A phenylalanine sits on a helical face of the bacterial DUF4442 domain-containing protein, among aliphatic side chains bordered by arginine, lysine and glutamine. This face is the target site for a 71-residue minibinder, which meets it with four β-strands.

Target sequence: MNRLSKVMRQIERLPSGLQPTVRSFILGKIIRFAGTASCRVETLRPETCVIRLKNRRKVQNHIGSVHAAAMALLAESATGFMTGMTVPDDRILVIRSMELTYLKRASGDMTAVASFSEEQLEYVRNTPKGDITVPVVITDETGTETVKAEMIWAWTPKKK

Starting binder: HHHIDRTVEIEADLRIRKLPDGSHAATITVFIEYNDHSDDGDDEVEREEYVLFLHWTPEGKPSLVVEKRDN

Predicted structure:
Amino acid sequence: MNRLSKVMRQIERLPSGLQPTVRSFILGKIIRFAGTASCRVETLRPETCVIRLKNRRKVQNHIGSVHAAAMALLAESATGFMTGMTVPDDRILVIRSMELTYLKRASGDMTAVASFSEEQLEYVRNTPKGDITVPVVITDETGTETVKAEMIWAWTPKKK
Amino acid sequence: HHHIDRTVEIEADLRIRKLPDGSHAATITVFIEYNDHSDDGDDEVEREEYVLFLHWTPEGKPSLVVEKRDN
Repeated sequence: MNRLSKVMRQIERLPSGLQPTVRSFILGKIIRFAGTASCRVETLRPETCVIRLKNRRKVQNHIGSVHAAAMALLAESATGFMTGMTVPDDRILVIRSMELTYLKRASGDMTAVASFSEEQLEYVRNTPKGDITVPVVITDETGTETVKAEMIWAWTPKKK
Repeated sequence: HHHIDRTVEIEADLRIRKLPDGSHAATITVFIEYNDHSDDGDDEVEREEYVLFLHWTPEGKPSLVVEKRDN
């Protein structure tokens, strides 16, 4: 287990109602942009991450929907935190590519769900330097997939 | 040309205690270390420490207070 996953496992000892709040605070200090946007990390395990983004004024575009850039942040955060649960501590994990296609106008709050198969987990865990396209689904408040996102994360050995 | 790479390390310690009235108190001490690496060899290290004080009743009603500790 890497350091991030050890911390998240400790948080699981709390009542389920406290876990998202504590998790979101800690992760928002690691990634300040996600904290600034008030991303709520509902679930974070090696195989899945669920993040909700409330449609607050600070993340809105000029017509009252979640800003296109905030949707990119949401996708990057869900995929990055999930991948960070498995990548070894002696690696640097960075986004290599973000591609977003905005299909429909989003309504209200948004949710990202990232997921790994067992094969993807084994690849991330056992490959010293590599990259992966991280599966993520982003839906608006009505449950509609209003944006398609492709997030490619890469890891390399840490510099000394 | 001059580049800066940042690495971030996190650790936490959770301690839970059951109180005489049946409620629980817990602390989470979170340590975050930022290492800013420069191509010219001038590394900078920043450390942050947060203590989260948690309390909940047998029914699960929670409270949370956060304290940031100075370095």

All structures and binding outcomes here are computed, and none has been checked by experiment. Each mutant is made from the best design so far, and its swaps are carried forward only if it ranks higher.

Engineered into the starting design, L14H and Y50K are predicted to loosen binding. On strand 1, the binder's Leu14 packs against the target's own Leu14 and makes backbone hydrogen bonds to target Gln10 and Arg13. Histidine still bonds to Arg13 but loses the leucine contact and the bond to Gln10. On strand 3, Lys50 brings a positive charge near target Arg32. Both lost packing and repulsion could contribute.

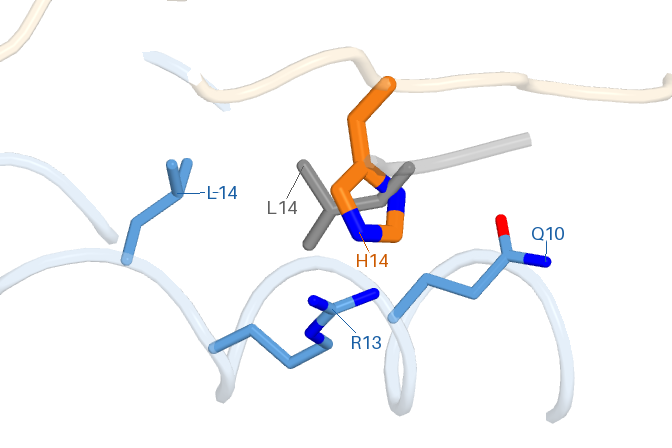
The L14H swap beside target Gln10, Arg13 and Leu14, with the old side chain in gray, the new one in orange and the target's residues in blue. In every panel, a dashed line is a polar contact in that particular model; some don't hold up in repeat predictions, and the text doesn't count them.

Taken alone, the E48D/V66S mutant may well bind as tightly as the best design so far, according to the prediction. The shorter Asp48 on strand 3 keeps the salt bridge to target Arg32, while Ser66 on strand 4 gives up valine's contact with target Phe25. Either acid appears able to reach the arginine.

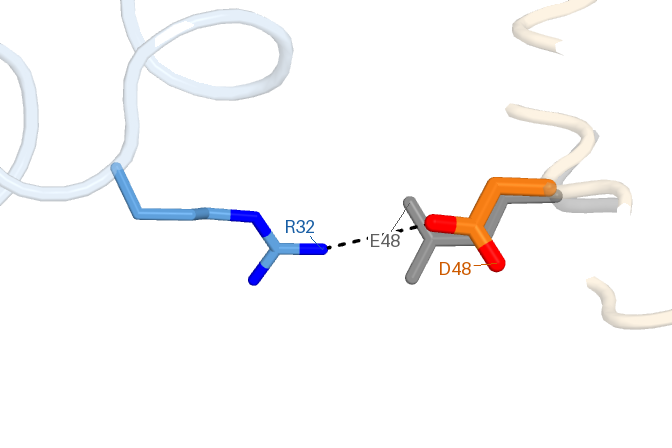
The E48D swap beside target Arg32.

Grafting I16Y and Y50W onto the best design so far loosens its predicted grip. Ile16 on strand 1 rests against target Arg13, whereas tyrosine finds no lasting partner. Trp50 retains the packing on target Phe25 and Lys29. Weaker packing around target Arg13 and Leu14 may explain the decline, though the larger ring at 50 could share the blame.

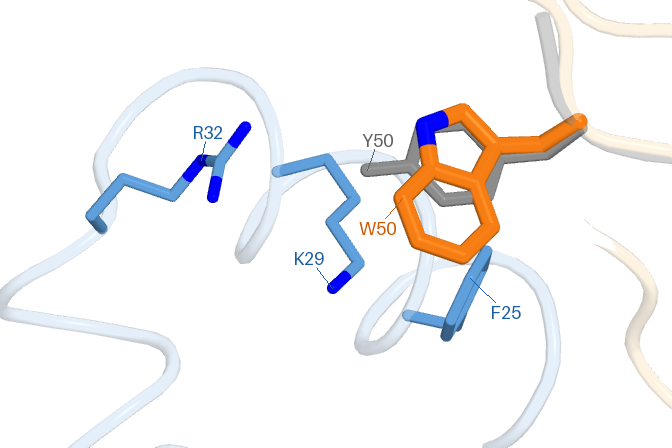
The Y50W swap with target Phe25, Lys29 and Arg32.

Built into the best design so far, F31V and P62T are expected to tighten binding. Position 31 on strand 2 makes no stable target contact with either side chain, and Thr62 on strand 4 lies against target Leu18 as proline does. The contacts do not explain the gain. Both swaps are carried forward.

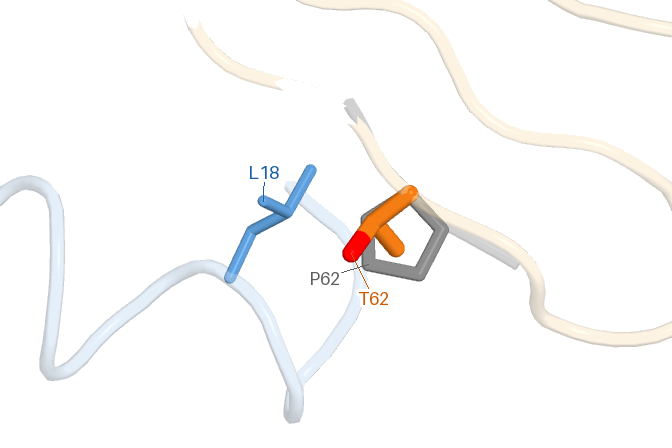
The P62T swap next to target Leu18.

The L52F/T62H mutant may well match the best design so far in computed affinity. On strand 3, Phe52 keeps leucine's contacts with target Val22 and Phe25 and extends to Ile26, while His62 stays on target Leu18. Binder Ile32 and Trp56, however, lose their packing on target Lys29 and Leu18 respectively, perhaps offsetting that extra reach.

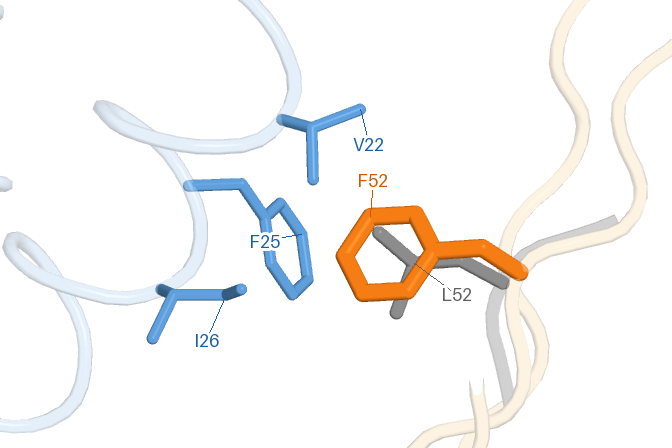
The L52F swap among target Val22, Phe25 and Ile26.

Adding E11R and L64I to the best design so far leaves its modelled grip unchanged. Reversing the charge at position 11 on strand 1 removes a salt bridge to target Arg3. On strand 4, Ile64 settles against target Leu18 and Thr21, where leucine only grazes the threonine. The changes may cancel, or each may matter little.

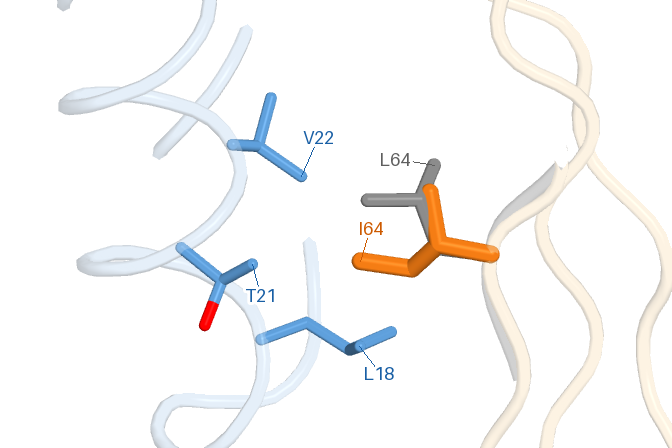
The L64I swap with target Leu18, Thr21 and Val22.

Engineered into the best design so far, I10G and L54F are predicted to loosen binding sharply. Ile10 on strand 1 packs against target Arg3, Val7 and Ile30, and glycine, having no side chain, keeps only a faint touch on the first two. Phe54 on strand 3 retains leucine's partners, target Leu14, Leu18 and Val22. The likelier cause is therefore glycine, which removes hydrophobic surface and also tends to destabilize strands.

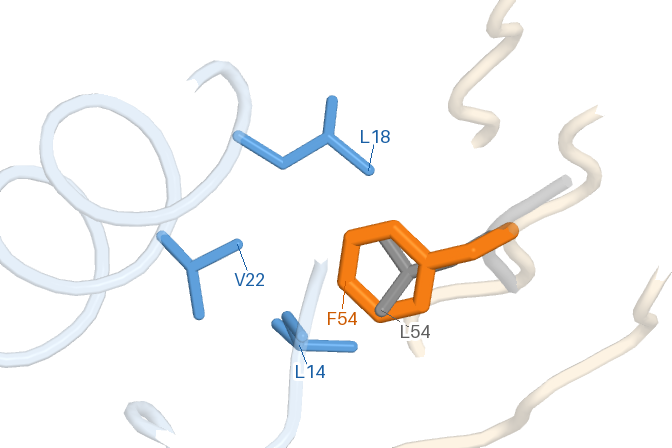
The L54F swap among target Leu14, Leu18 and Val22.

On its own, the I10V/A12Q mutant is expected to bind less tightly than the best design so far. Val10 keeps isoleucine's partners. Further along strand 1, Gln12 still touches target Val7, but the backbone hydrogen bonds from binder positions 12 and 14 to target Gln10 disappear. A side chain longer than alanine may hold the strand away from the helix.

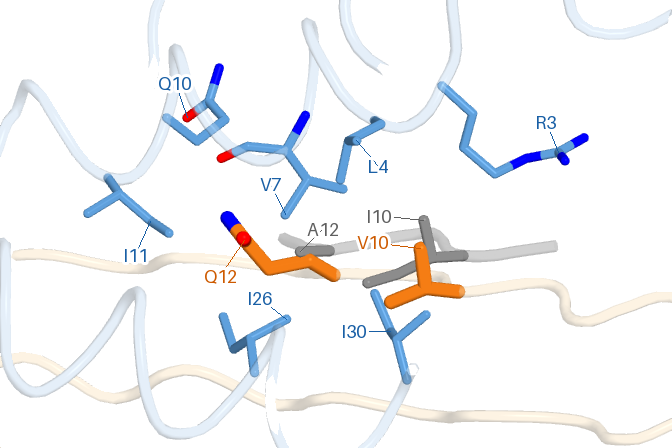
The I10V and A12Q swaps with target residues including Arg3, Val7, Gln10 and Ile30.

Grafting I28L and L52F onto the best design so far improves its predicted grip. Phe52 again adds target Ile26 to its contacts with Val22 and Phe25. On strand 2, position 28 shifts from brushing target Leu14 and Val22 to brushing Ile11, Val22 and Ile26. The pair may fill this hydrophobic patch better, but since L52F brings no net gain alongside T62H, the ring cannot take sole credit. Both swaps are kept.

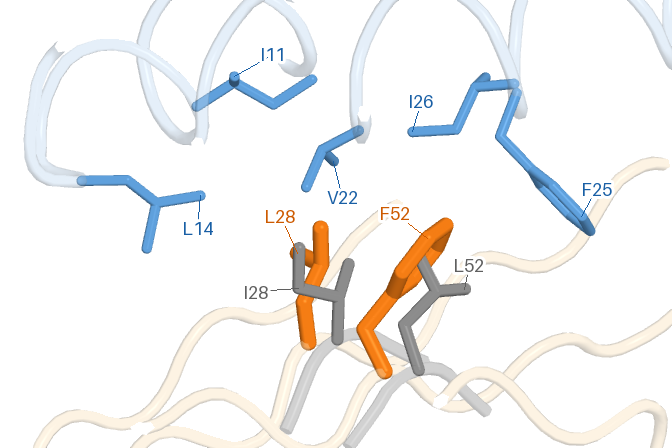
The L52F and I28L swaps with target Ile11, Leu14, Val22, Phe25 and Ile26.

Introduced into the best design so far, L28M, Y34F and T62I preserve computed binding. Met28 makes firmer contact with target Ile11, and Ile62 remains on target Leu18. On strand 2, Phe34 lacks the hydroxyl of tyrosine and loses the hydrogen bond to the backbone of target Lys29. Added packing may compensate for that bond.

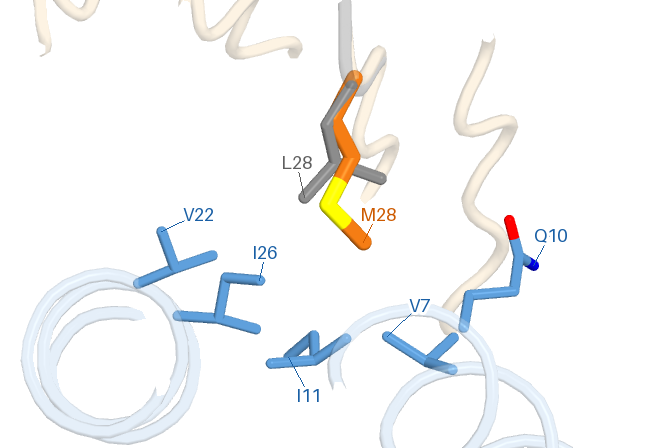
The L28M swap with target residues including Ile11, Val22 and Ile26.

Taken alone, the I10W/E48Q mutant is predicted to bind far less tightly than the best design so far. Trp10 reaches target Leu4 and Ile30 but leaves Val7, and Gln48 reduces the salt bridge with target Arg32 to a hydrogen bond. An ill-fitting indole and the loss of charge attraction are both plausible causes.

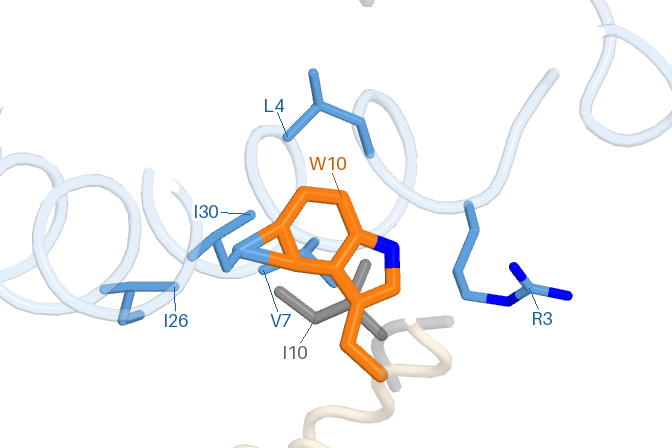
The I10W swap with target residues including Arg3, Leu4, Val7 and Ile30.

Placing L28M and H55Y on the best design so far leaves its expected grip as it is. Met28 again packs against target Ile11, which leucine only skims, and neither histidine nor tyrosine at position 55 on strand 3 engages the target steadily. Closer contact with Ile11 seems to offer little.

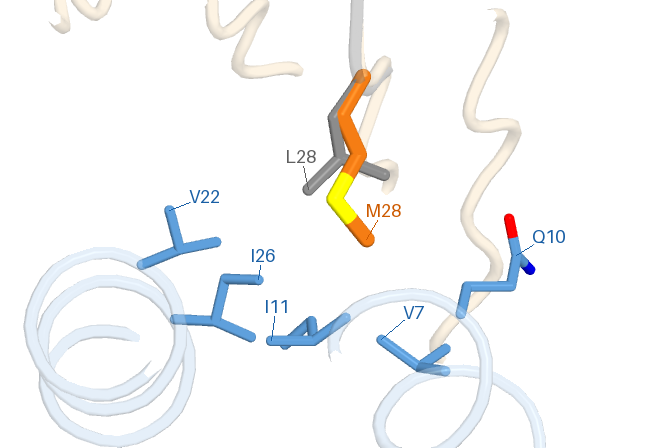
The L28M swap near target Val7, Gln10, Ile11, Val22 and Ile26.

Engineered into the best design so far, D5V, I10V and L54M are predicted to preserve binding. On strand 1, Val5 gains a glancing contact with target Ile92, and Val10 keeps target Val7 while trading Arg3 for Leu4 and Ile30. Met54 covers target Leu14 and Leu18 as leucine does. Valine thus seems acceptable at position 10, which points to A12Q as the liability in the earlier I10V/A12Q mutant.

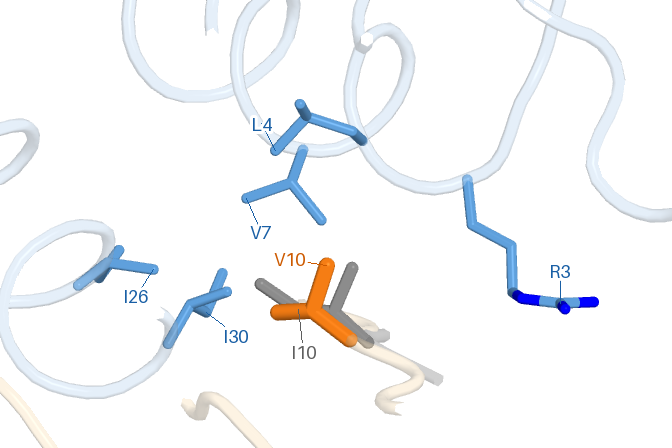
The I10V swap near target Arg3, Leu4, Val7, Ile26 and Ile30.

The A12Y/L54I mutant may well bind less tightly than the best design so far, by the computed ranking. Tyr12 spreads over target Lys6, Val7 and Gln10, but the backbone hydrogen bonds to Gln10 vanish, as they do with glutamine. Ile54 loses target Leu18, and binder Trp56 slips off target Leu14. Extra side-chain contact seems a poor substitute for a close backbone approach, although branching at 54 may also carry a cost.

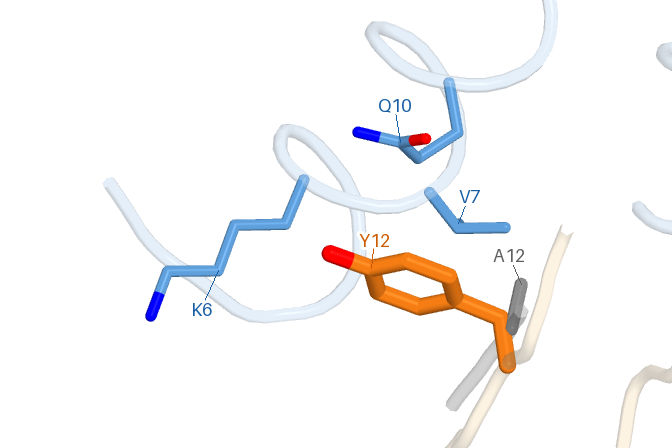
The A12Y swap against target Lys6, Val7 and Gln10.

Grafting Y34F and L64V onto the best design so far leaves its predicted grip unchanged. Phe34 exchanges the hydrogen bond to target Lys29 for packing on target Ile30. The smaller Val64 lets go of target Thr21 but holds Leu18. Neither lost contact appears essential.

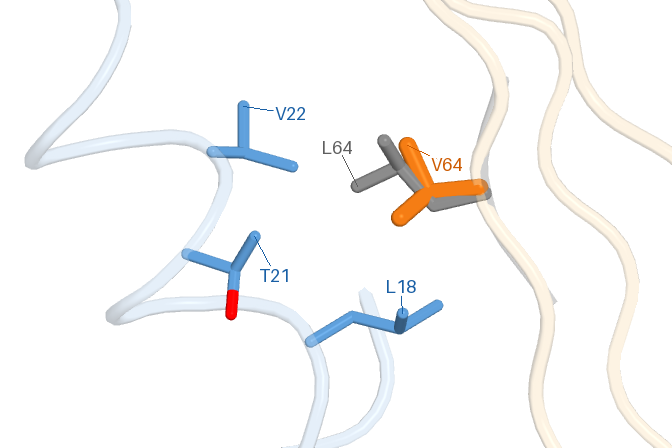
The L64V swap beside target Leu18, Thr21 and Val22.

Built into the best design so far, A12N and V66Y greatly weaken modelled binding. Asn12 stays on target Val7 but, like the other replacements for alanine, loses the backbone hydrogen bond to target Gln10. Tyr66 remains on target Phe25, while binder Phe52 loses target Val22. Crowding at position 12 fits the earlier pattern, and the bulky tyrosine may add to the damage.

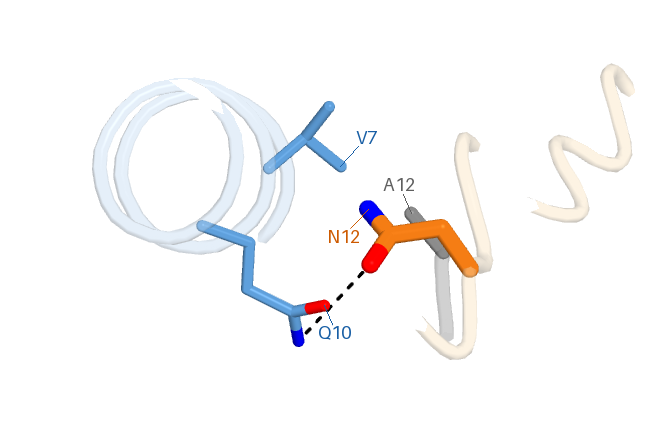
The A12N swap beside target Val7 and Gln10.

Taken alone, the D5I/Y34F/N35H mutant may well bind more tightly than the best design so far, the prediction suggests. Unlike aspartate, Ile5 lightly touches target Ile92. Phe34 again trades its bond to target Lys29 for packing on Ile30, and position 35 on strand 2 has no steady target partner before or after. Similar contacts appear in mutants that show no gain, so they do not settle the cause. All three swaps are carried forward.

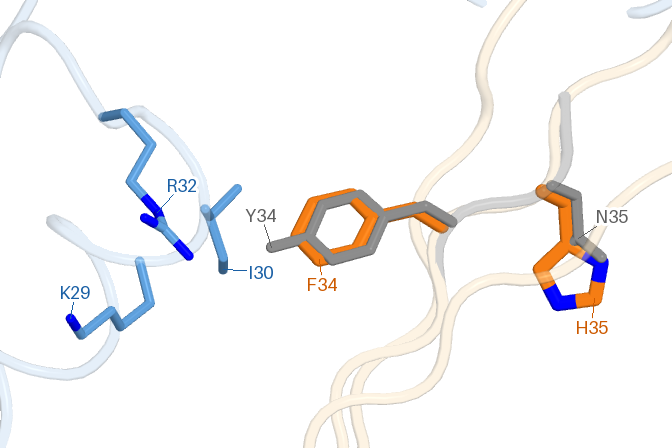
The Y34F and N35H swaps with target Lys29, Ile30 and Arg32.

Adding A25E and T62R to the best design so far makes no clear difference to its computed grip. Position 25 on strand 2 stays out of steady contact, while Arg62 keeps target Leu18 and also reaches Gly17. Every residue tried at 62 meets that leucine, arginine presumably through the aliphatic part of its side chain.

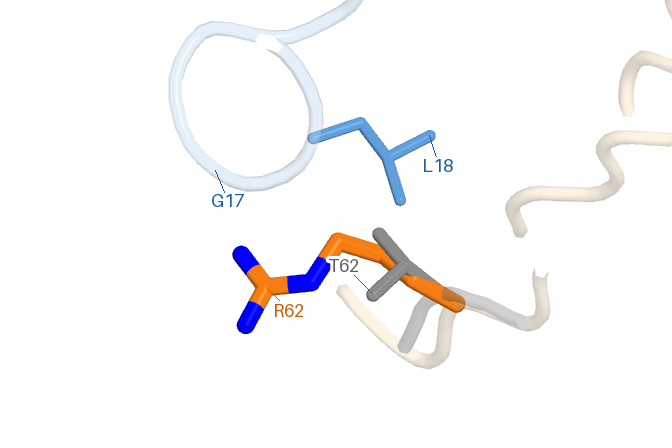
The T62R swap next to target Gly17 and Leu18.

Engineered into the best design so far, D13N, L14K and F52T are predicted to loosen binding severely. On strand 1, Asn13 loses a slight contact with target Gln10, and Lys14 abandons target Leu14 while placing a positive charge beside target Arg13. Thr52 gives up the ring's packing on target Val22, Phe25 and Ile26. Repulsion and lost hydrophobic contact probably act together.

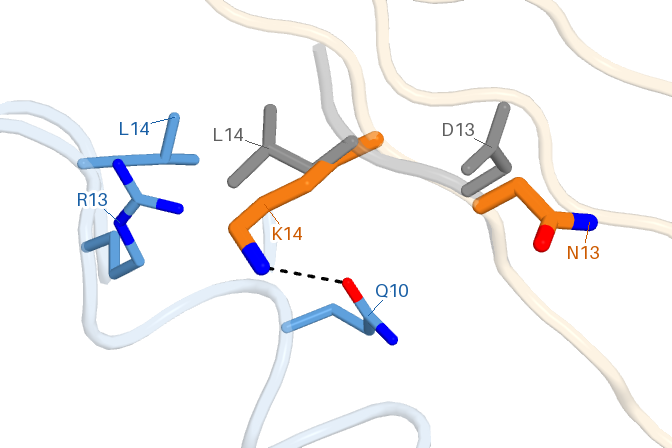
The L14K and D13N swaps with target Gln10, Arg13 and Leu14.

The best design overall carries D5I, I28L, F31V, Y34F, N35H, L52F and P62T. Its predicted binding is far better than that of the start, and its interface is modelled with confidence.

Final binder: HHHIIRTVEIEADLRIRKLPDGSHAATLTVVIEFHDHSDDGDDEVEREEYVFFLHWTPEGKTSLVVEKRDN

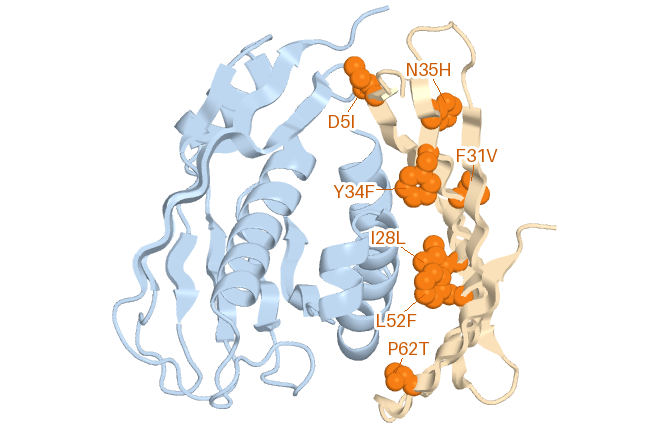
The whole final complex, with the target in pale blue, the binder in pale orange and the side chains that differ from the start as orange spheres.

Against this target, the predictions favor a hydrophobic sheet whose first strand lies close to the helices. On that strand they favor isoleucine or valine at position 10 against target Val7, alanine at 12 and leucine at 14 with their backbone hydrogen bonds to target Gln10, and isoleucine at 16 against target Arg13. Binder Tyr50, Phe52 and Val66 surround target Phe25, with Phe52, paired with Leu28, also covering target Val22 and Ile26. Leucine or methionine at 54 suits target Leu14 and Leu18, binder Phe34 meets target Ile30, and an acid at 48 pairs with target Arg32. Binder positions 62 and 64 are more permissive.

Because the swaps come in groups, the liabilities are inferred. The predictions disfavor designs with glycine or tryptophan at 10, residues larger than alanine at 12, a small polar residue at 52, or lysine at 14 or 50, next to the target's arginines.